Client: How can a small helical binder grip a surface where greasy side chains sit beside acidic ones?

Consultant: It has to cover the nonpolar parts without leaving polar groups unpartnered. Here that surface is formed by helices, strands and loops of the RNA polymerase II C-terminal domain phosphatase SSU72.

Client: The target sequence is: MRFRYAMVCSSNQNRSMEAHFLLKRQGLDVASYGTGSHVKLPGPSAREPNVYDFGTPYKQMFDELRRKDPELYKRNGILQMLKRNLNVKLAPQRWQDNGGDGVFDVVMTFEEKVFDSVLEDLNNREQPLMRTILVMNLEVKDNHEEAAIGGRLALELCQEIEGNETWEDTIDDIVAGFEKQHRRKLVYSISFY

The starting two-helix binder is: EIEEIKAILRELRKAIIEQSIEIFFYQNAPNPDPELIAELKKVLRWLRRQHVRFQAEYREARQ

In silico complex, binder last:
């Protein structure tokens, strides 16, 4: 069965983009989004983040941060991350603003706050399509190393789901098997939209 | 035990779907009642919390 996947984190920069990159490379039908109000990237200190609007091209962020402090953003991996991102798509996209991107079958989120935000948004949509959507959450810390692990796990999970005609009859065994194999908590819910 | 929990999970998925449909019905009524819709959404959140709880029960039972 060919399913359509969405990878969703807060800023659509790290966790969702690592997963998007890996799924796309394996030929899965995938998009990615963030649920935050703004795109936030690390700055010189915790009190000085770099803040962008969704829709700001990754190339623009790359060029600006390289100009601001090339040593900092090379050292903290942000330039390398933005370089990967711009080869995947033009700009970060906001989940709540892109309801017109068509129907998704499976959504992966990488923290509980985002999981809840996606489910809330789906319930608030005005036009029911009478179609189920699987929403899954795998807690992944927002750092490069954890995002790489989380992306590989998300790919493995989506490939397992892709191998089924439907997910309803097998999802509980898939989730239980995943947790046993990887020692990572995986939860899911369902919605309409 | 395992089959009982799996049956509960199926019933919770069904209840979540039915609650979602009811919310859409009331949201699209000619004179939507925002307080009723909010209560229906609270029930949906509760159902989802129970669903997650029983997913954990299922994983424990399978070990």
């Amino acid at each position: 069965m060919r399913f359509r996947y969405a990878m969703v984190c807060s800023s659509n920069q790290n966790r969702s983009m690592e997963a998007h990159f890996l799924l796309k490379r394996q030929g899965l039908d995938v998009a990615s989004y963030g649920t935050g109000s703004h795109v936030k990237l690390p700055g010189p200190s915790a009190r000085e983040p770099n803040v962008y609007d969704f829709g700001t091209p990754y190339k623009q962020m790359f060029d600006e941060l390289r100009r601001k402090d090339p040593e900092l953003y090379k050292r903290n991996g942000i330039l390398q991350m933005l370089k990967r991102n711009l080869n995947v798509k033009l700009a970060p996209q906001r989940w709540q603003d892109n309801g017109g991107d068509g129907v998704f079958d499976v959504v992966m989120t990488f923290e509980e706050k985002v999981f809840d935000s996606v489910l809330e948004d789906l319930n608030n949509r005005e036009q029911p399509l009478m179609r189920t959507i699987l929403v899954m959450n795998l807690e992944v810390k927002d750092n490069h190393e954890e995002a790489a692990i989380g992306g590989r796990l998300a790919l493995e999970l989506c490939q397992e789901i892709e191998g089924n005609e439907t997910w309803e009859d097998t999802i509980d065994d898939i989730v239980a098997g995943f947790e046993k194999q990887h020692r990572r908590k995986l939860v899911y819910s369902i919605s309409f939209y | 035990e395992i089959e009982e929990i799996k049956a509960i999970l199926r019933e919770l998925r069904k209840a979540i779907i039915e609650q979602s449909i009811e919310i859409f019905f009331y949201q699209n009524a000619p004179n939507p009642d925002p307080e009723l819709i909010a209560e229906l959404k609270k029930v949906l959140r509760w159902l989802r919390r129970q669903h997650v709880r029983f997913q954990a029960e299922y994983r424990e039972a399978r070990q």

Consultant: All the structures, and every verdict on whether binding strengthens, weakens or holds, come from computation rather than measurement.

Client: What does I to A at position 16 do? That isoleucine, in the binder's first helix, rests on target I190.

Consultant: Predicted binding is about the same. Alanine makes no steady contact, so this packing seems dispensable. The starting design stays.

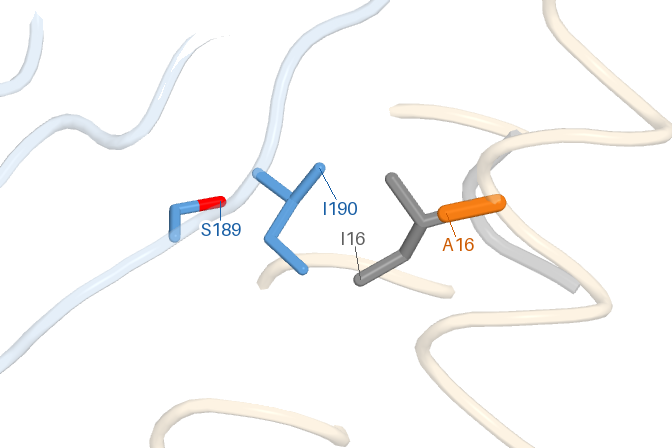
I to A at position 16 beside target S189 and I190, with the old side chain gray, the new one orange and target residues blue. These views use one predicted model apiece and draw its polar contacts as dashes; the discussion ignores those that don't recur across predictions.

Client: What about I to R at position 17 with F to E at position 25? The isoleucine touches target T132, I190 and F192; the phenylalanine has no steady partner.

Consultant: The pair is expected to help, and becomes the best design so far. Arginine still lies against target F192, and adds a hydrogen bond to T132 and a salt bridge to E168. The glutamate makes no steady contact. Arginine's long stem and charged tip plausibly suit this mixed patch, though the pair alone cannot assign credit.

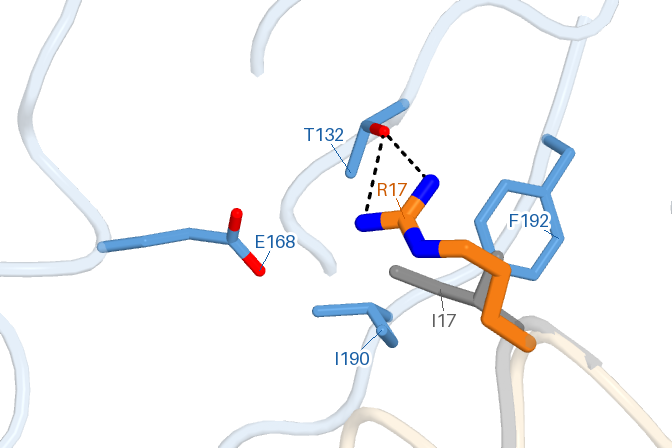
I to R at position 17, with target T132, E168, I190 and F192.

Client: And R to F at position 59, in the second helix? That arginine touches target A176, pairs with E179 and hydrogen-bonds to the L186 backbone.

Consultant: Expect it to hurt badly. The ring lies against target E179, R183, R184 and K185, and the binder shifts, losing first-helix contacts with D172 and D173. A bulky ring may fit here only by displacing the binder.

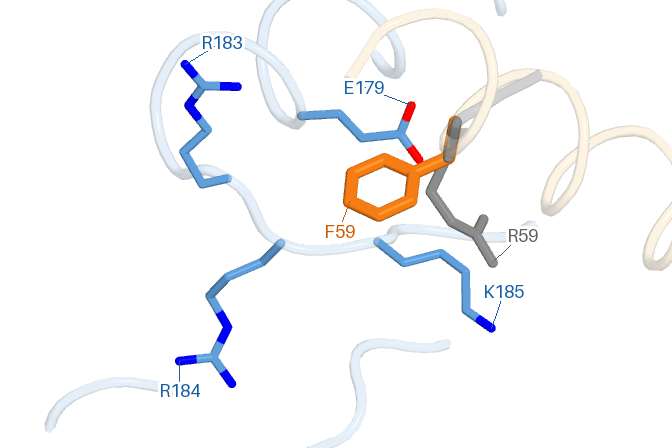
R to F at position 59, binders superimposed, with target E179, R183, R184 and K185.

Client: Suppose we combine R to I at position 13 and R to S at position 62. The first arginine bonds to target D172, Y188 and the E168 backbone and touches I190; the second pairs with D173 and touches A176.

Consultant: This variant is expected to hurt greatly. Isoleucine keeps only target I190, and serine has no steady partner. Losing both charges beside an acidic helix is a likely cause, but their shares are unresolved.

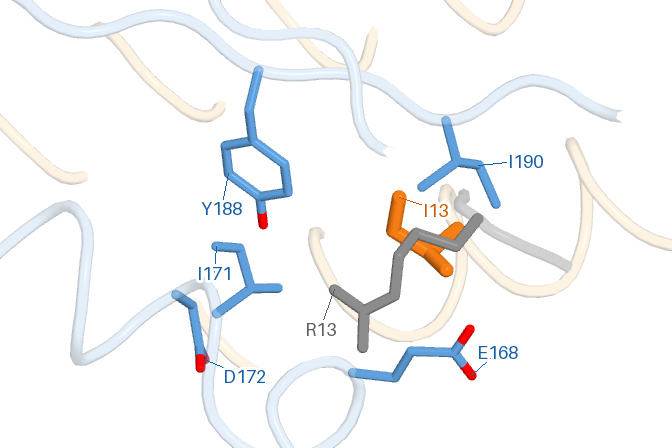
R to I at position 13, with target E168, D172, Y188 and I190.

Client: How about F to A at position 24 and R to A at position 59? The ring sits on target loop residues E126 and Q127, and the arginine holds E179 and the L186 backbone.

Consultant: Together they are expected to hurt. Binder A24 touches target L129, while A59 only grazes E179. Less surface is probably covered, though either substitution could be responsible.

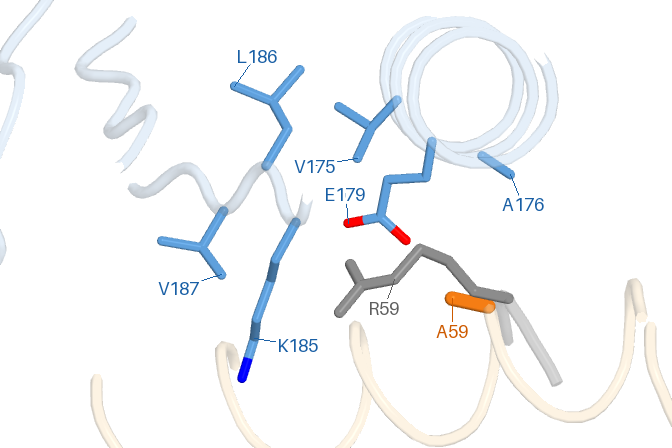
R to A at position 59, near target A176, E179 and L186.

Client: Take Q to M at position 55 with R to N at position 62. The glutamine lies on target Y188 and hydrogen-bonds to its backbone; the arginine pairs with D173.

Consultant: They are expected to hurt severely, and no reliable bound arrangement emerges. Methionine cannot replace the amide's hydrogen bond, a possible cause that I cannot check without contacts.

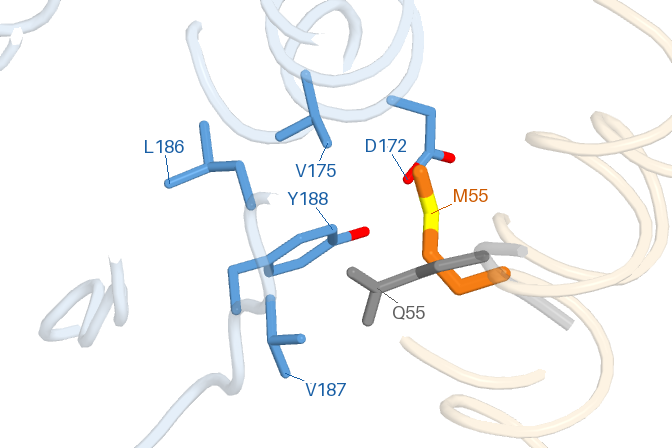
Q to M at position 55, near target V187 and Y188.

Client: What if we go back, R to I at position 17 alone? The arginine engages target T132, E168 and F192.

Consultant: The reversal is expected to hurt. Isoleucine again covers target T132, I190 and F192, but cannot make the hydrogen bond or salt bridge. Since binder E25 remains, this supports arginine as a source of the earlier gain.

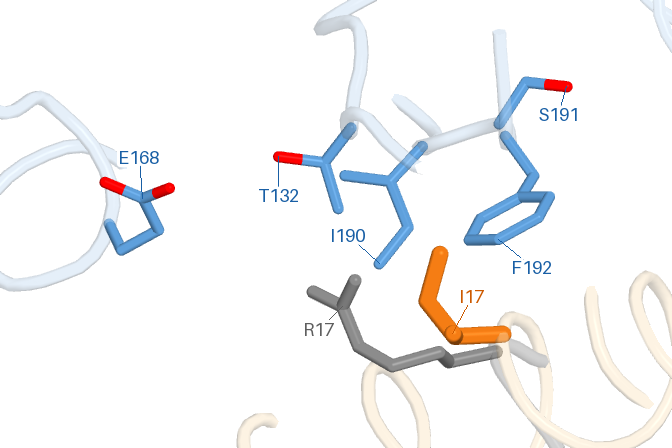
R to I at position 17, with target T132, E168, I190 and F192.

Client: And R to Q at position 62, where arginine pairs with target D173 and touches A176?

Consultant: Little change is expected, and the best design so far keeps arginine. Glutamine preserves the contact with target A176 without the salt bridge. That charge appears optional, which points toward positions 13 and 55 in the earlier pairs, though serine and asparagine are shorter than glutamine.

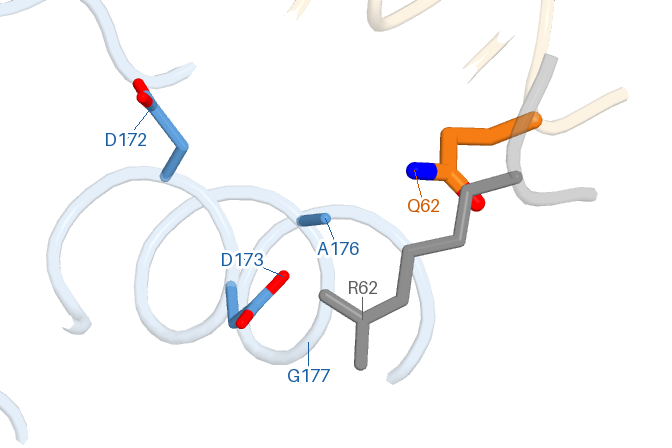
R to Q at position 62, near target D173 and A176.

Client: Consider L to F at position 44 with R to E at position 59. The leucine just brushes target N123; the arginine pairs with E179.

Consultant: The combination is expected to hurt badly. The binder has no dependable placement, so contacts cannot tell us whether the added bulk, the reversed charge or both are responsible.

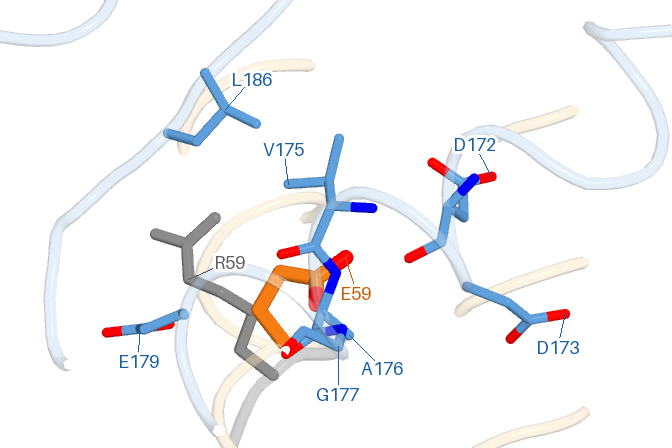
R to E at position 59, overlaid on the earlier pose, near target A176, E179 and L186.

Client: What about K to N at position 6 and R to H at position 59? The old residues form salt bridges with target D173 and E179, respectively.

Consultant: They are expected to hurt a great deal, with no trustworthy pose. Weaker attraction to the acidic helix might contribute, but neither substitution is isolated.

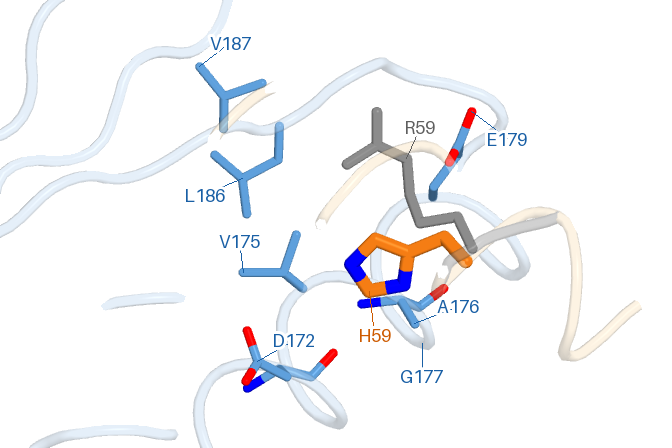
R to H at position 59, overlaid on the earlier pose, near target A176, E179 and L186.

Client: How does Q to F at position 55 fare by itself? That glutamine bonds to the backbone of target Y188.

Consultant: It is expected to hurt sharply. The ring touches target F115, L119, Y188 and S189, but the hydrogen bond is gone. Nonpolar packing apparently cannot compensate for leaving the strand's backbone without its partner.

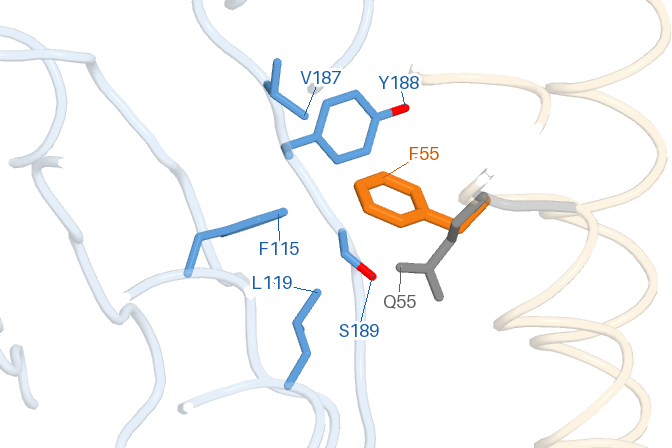
Q to F at position 55, binders superimposed, with target F115, L119, Y188 and S189.

Client: And Q to R at position 55 with Y to L at position 58? The glutamine holds target Y188; the tyrosine covers D172 and A176 and hydrogen-bonds to D173.

Consultant: Expect these to hurt severely; the binder finds no convincing position. Arginine may not reproduce glutamine's bonding geometry, but losing the tyrosine could matter too.

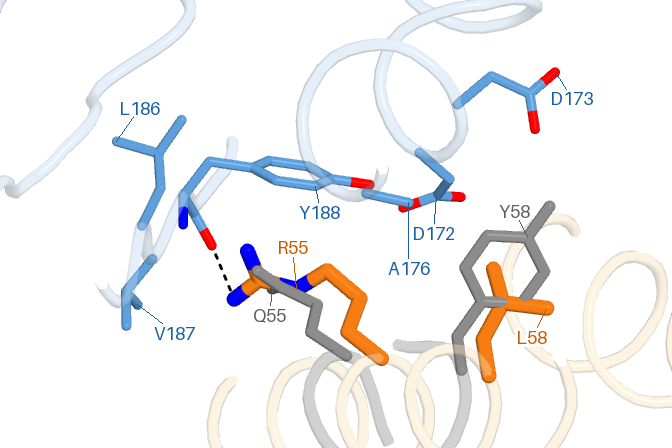
Q to R at position 55 and Y to L at position 58, near target D172, A176 and Y188.

Client: Suppose I to W at position 16 joins R to H at position 17. The isoleucine touches target I190, and the arginine T132, E168 and F192.

Consultant: This variant is expected to hurt heavily. Tryptophan reaches target M130, R131 and F192, while histidine hydrogen-bonds to E168. The binder shifts and its R13 loses some contacts, so the adjacent rings may be too bulky together.

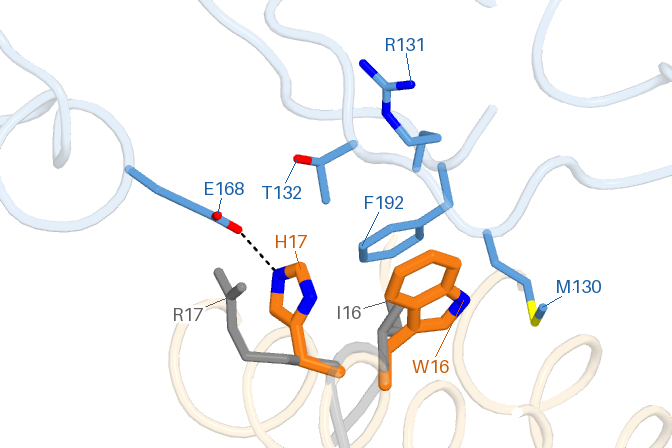
I to W at position 16 and R to H at position 17, binders superimposed, with target M130, R131, E168 and F192.

Client: What of E to A at position 39, a second-helix residue with no steady target contact?

Consultant: It is expected to be neutral and is not retained. Alanine makes no steady contact either, presumably because this position lies outside the interface.

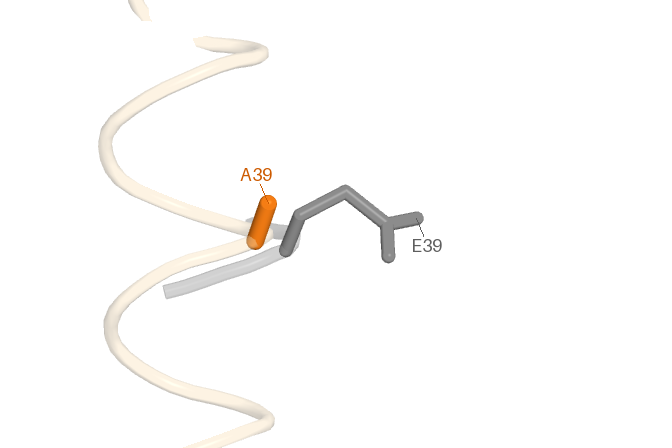
E to A at position 39, with no target residue near enough to draw.

Client: And R to Q at position 48? The arginine touches target L119 and hydrogen-bonds to S189 and the I190 backbone.

Consultant: This substitution is expected to help, giving a new best design so far. Glutamine keeps the bond to target I190 and adds one to N123. Binder L44 now rests on N123, while binder R45 reaches target D116 and L119. The shorter side chain may let this helix settle more snugly.

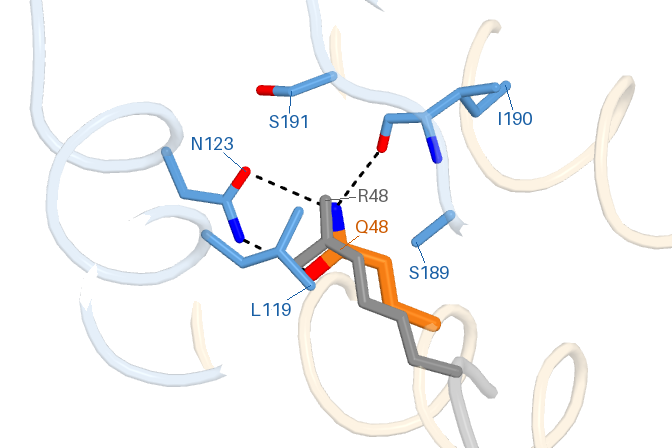
R to Q at position 48, with target L119, N123, S189 and I190.

Client: On that design, what does R to E at position 59 do? The arginine touches target K185 and pairs with E179.

Consultant: Binding is expected to hold about steady, so arginine stays. Glutamate sits near the like charge of target E179, yet the salt bridge seems dispensable here. That casts suspicion on phenylalanine at position 44 in the earlier pair, although position 48 also differs.

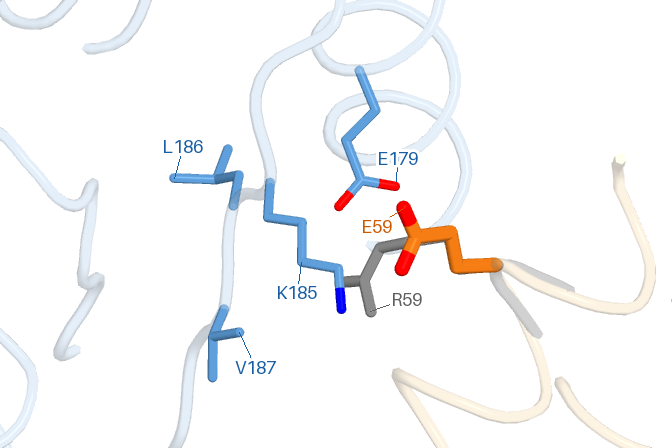
R to E at position 59, near target E179 and K185.

Client: Which design is best overall?

Consultant: The one with I to R at position 17, F to E at position 25 and R to Q at position 48, predicted to bind far better than the start, with a confidently modelled interface.

Its sequence is: EIEEIKAILRELRKAIREQSIEIFEYQNAPNPDPELIAELKKVLRWLQRQHVRFQAEYREARQ

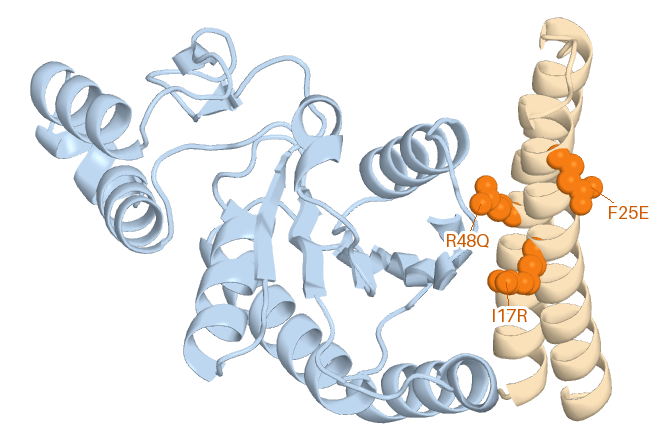
The whole complex, target pale blue and binder pale orange, with side chains differing from the start as orange spheres.

Client: So what does this target want?

Consultant: The predictions favor glutamines at binder positions 48 and 55, bonding to the target strand's backbone at I190 and Y188. They favor arginine at position 17, although in the final model it keeps only its packing on target F192. Evidence from paired substitutions, which is less certain, supports binder R13 and K6 facing the target's acidic helix, and aromatic rings at 24 and 58 covering the loop and that helix.

Binder positions 16, 39 and 62 tolerate alanine, alanine and glutamine, respectively, and positive charge at 59 looks optional in the final design. The predictions argue against phenylalanine at 55 or 59, and more tentatively against rings at 16, 17 and 44. Here, well-placed polar groups appear to be worth more than added greasy bulk.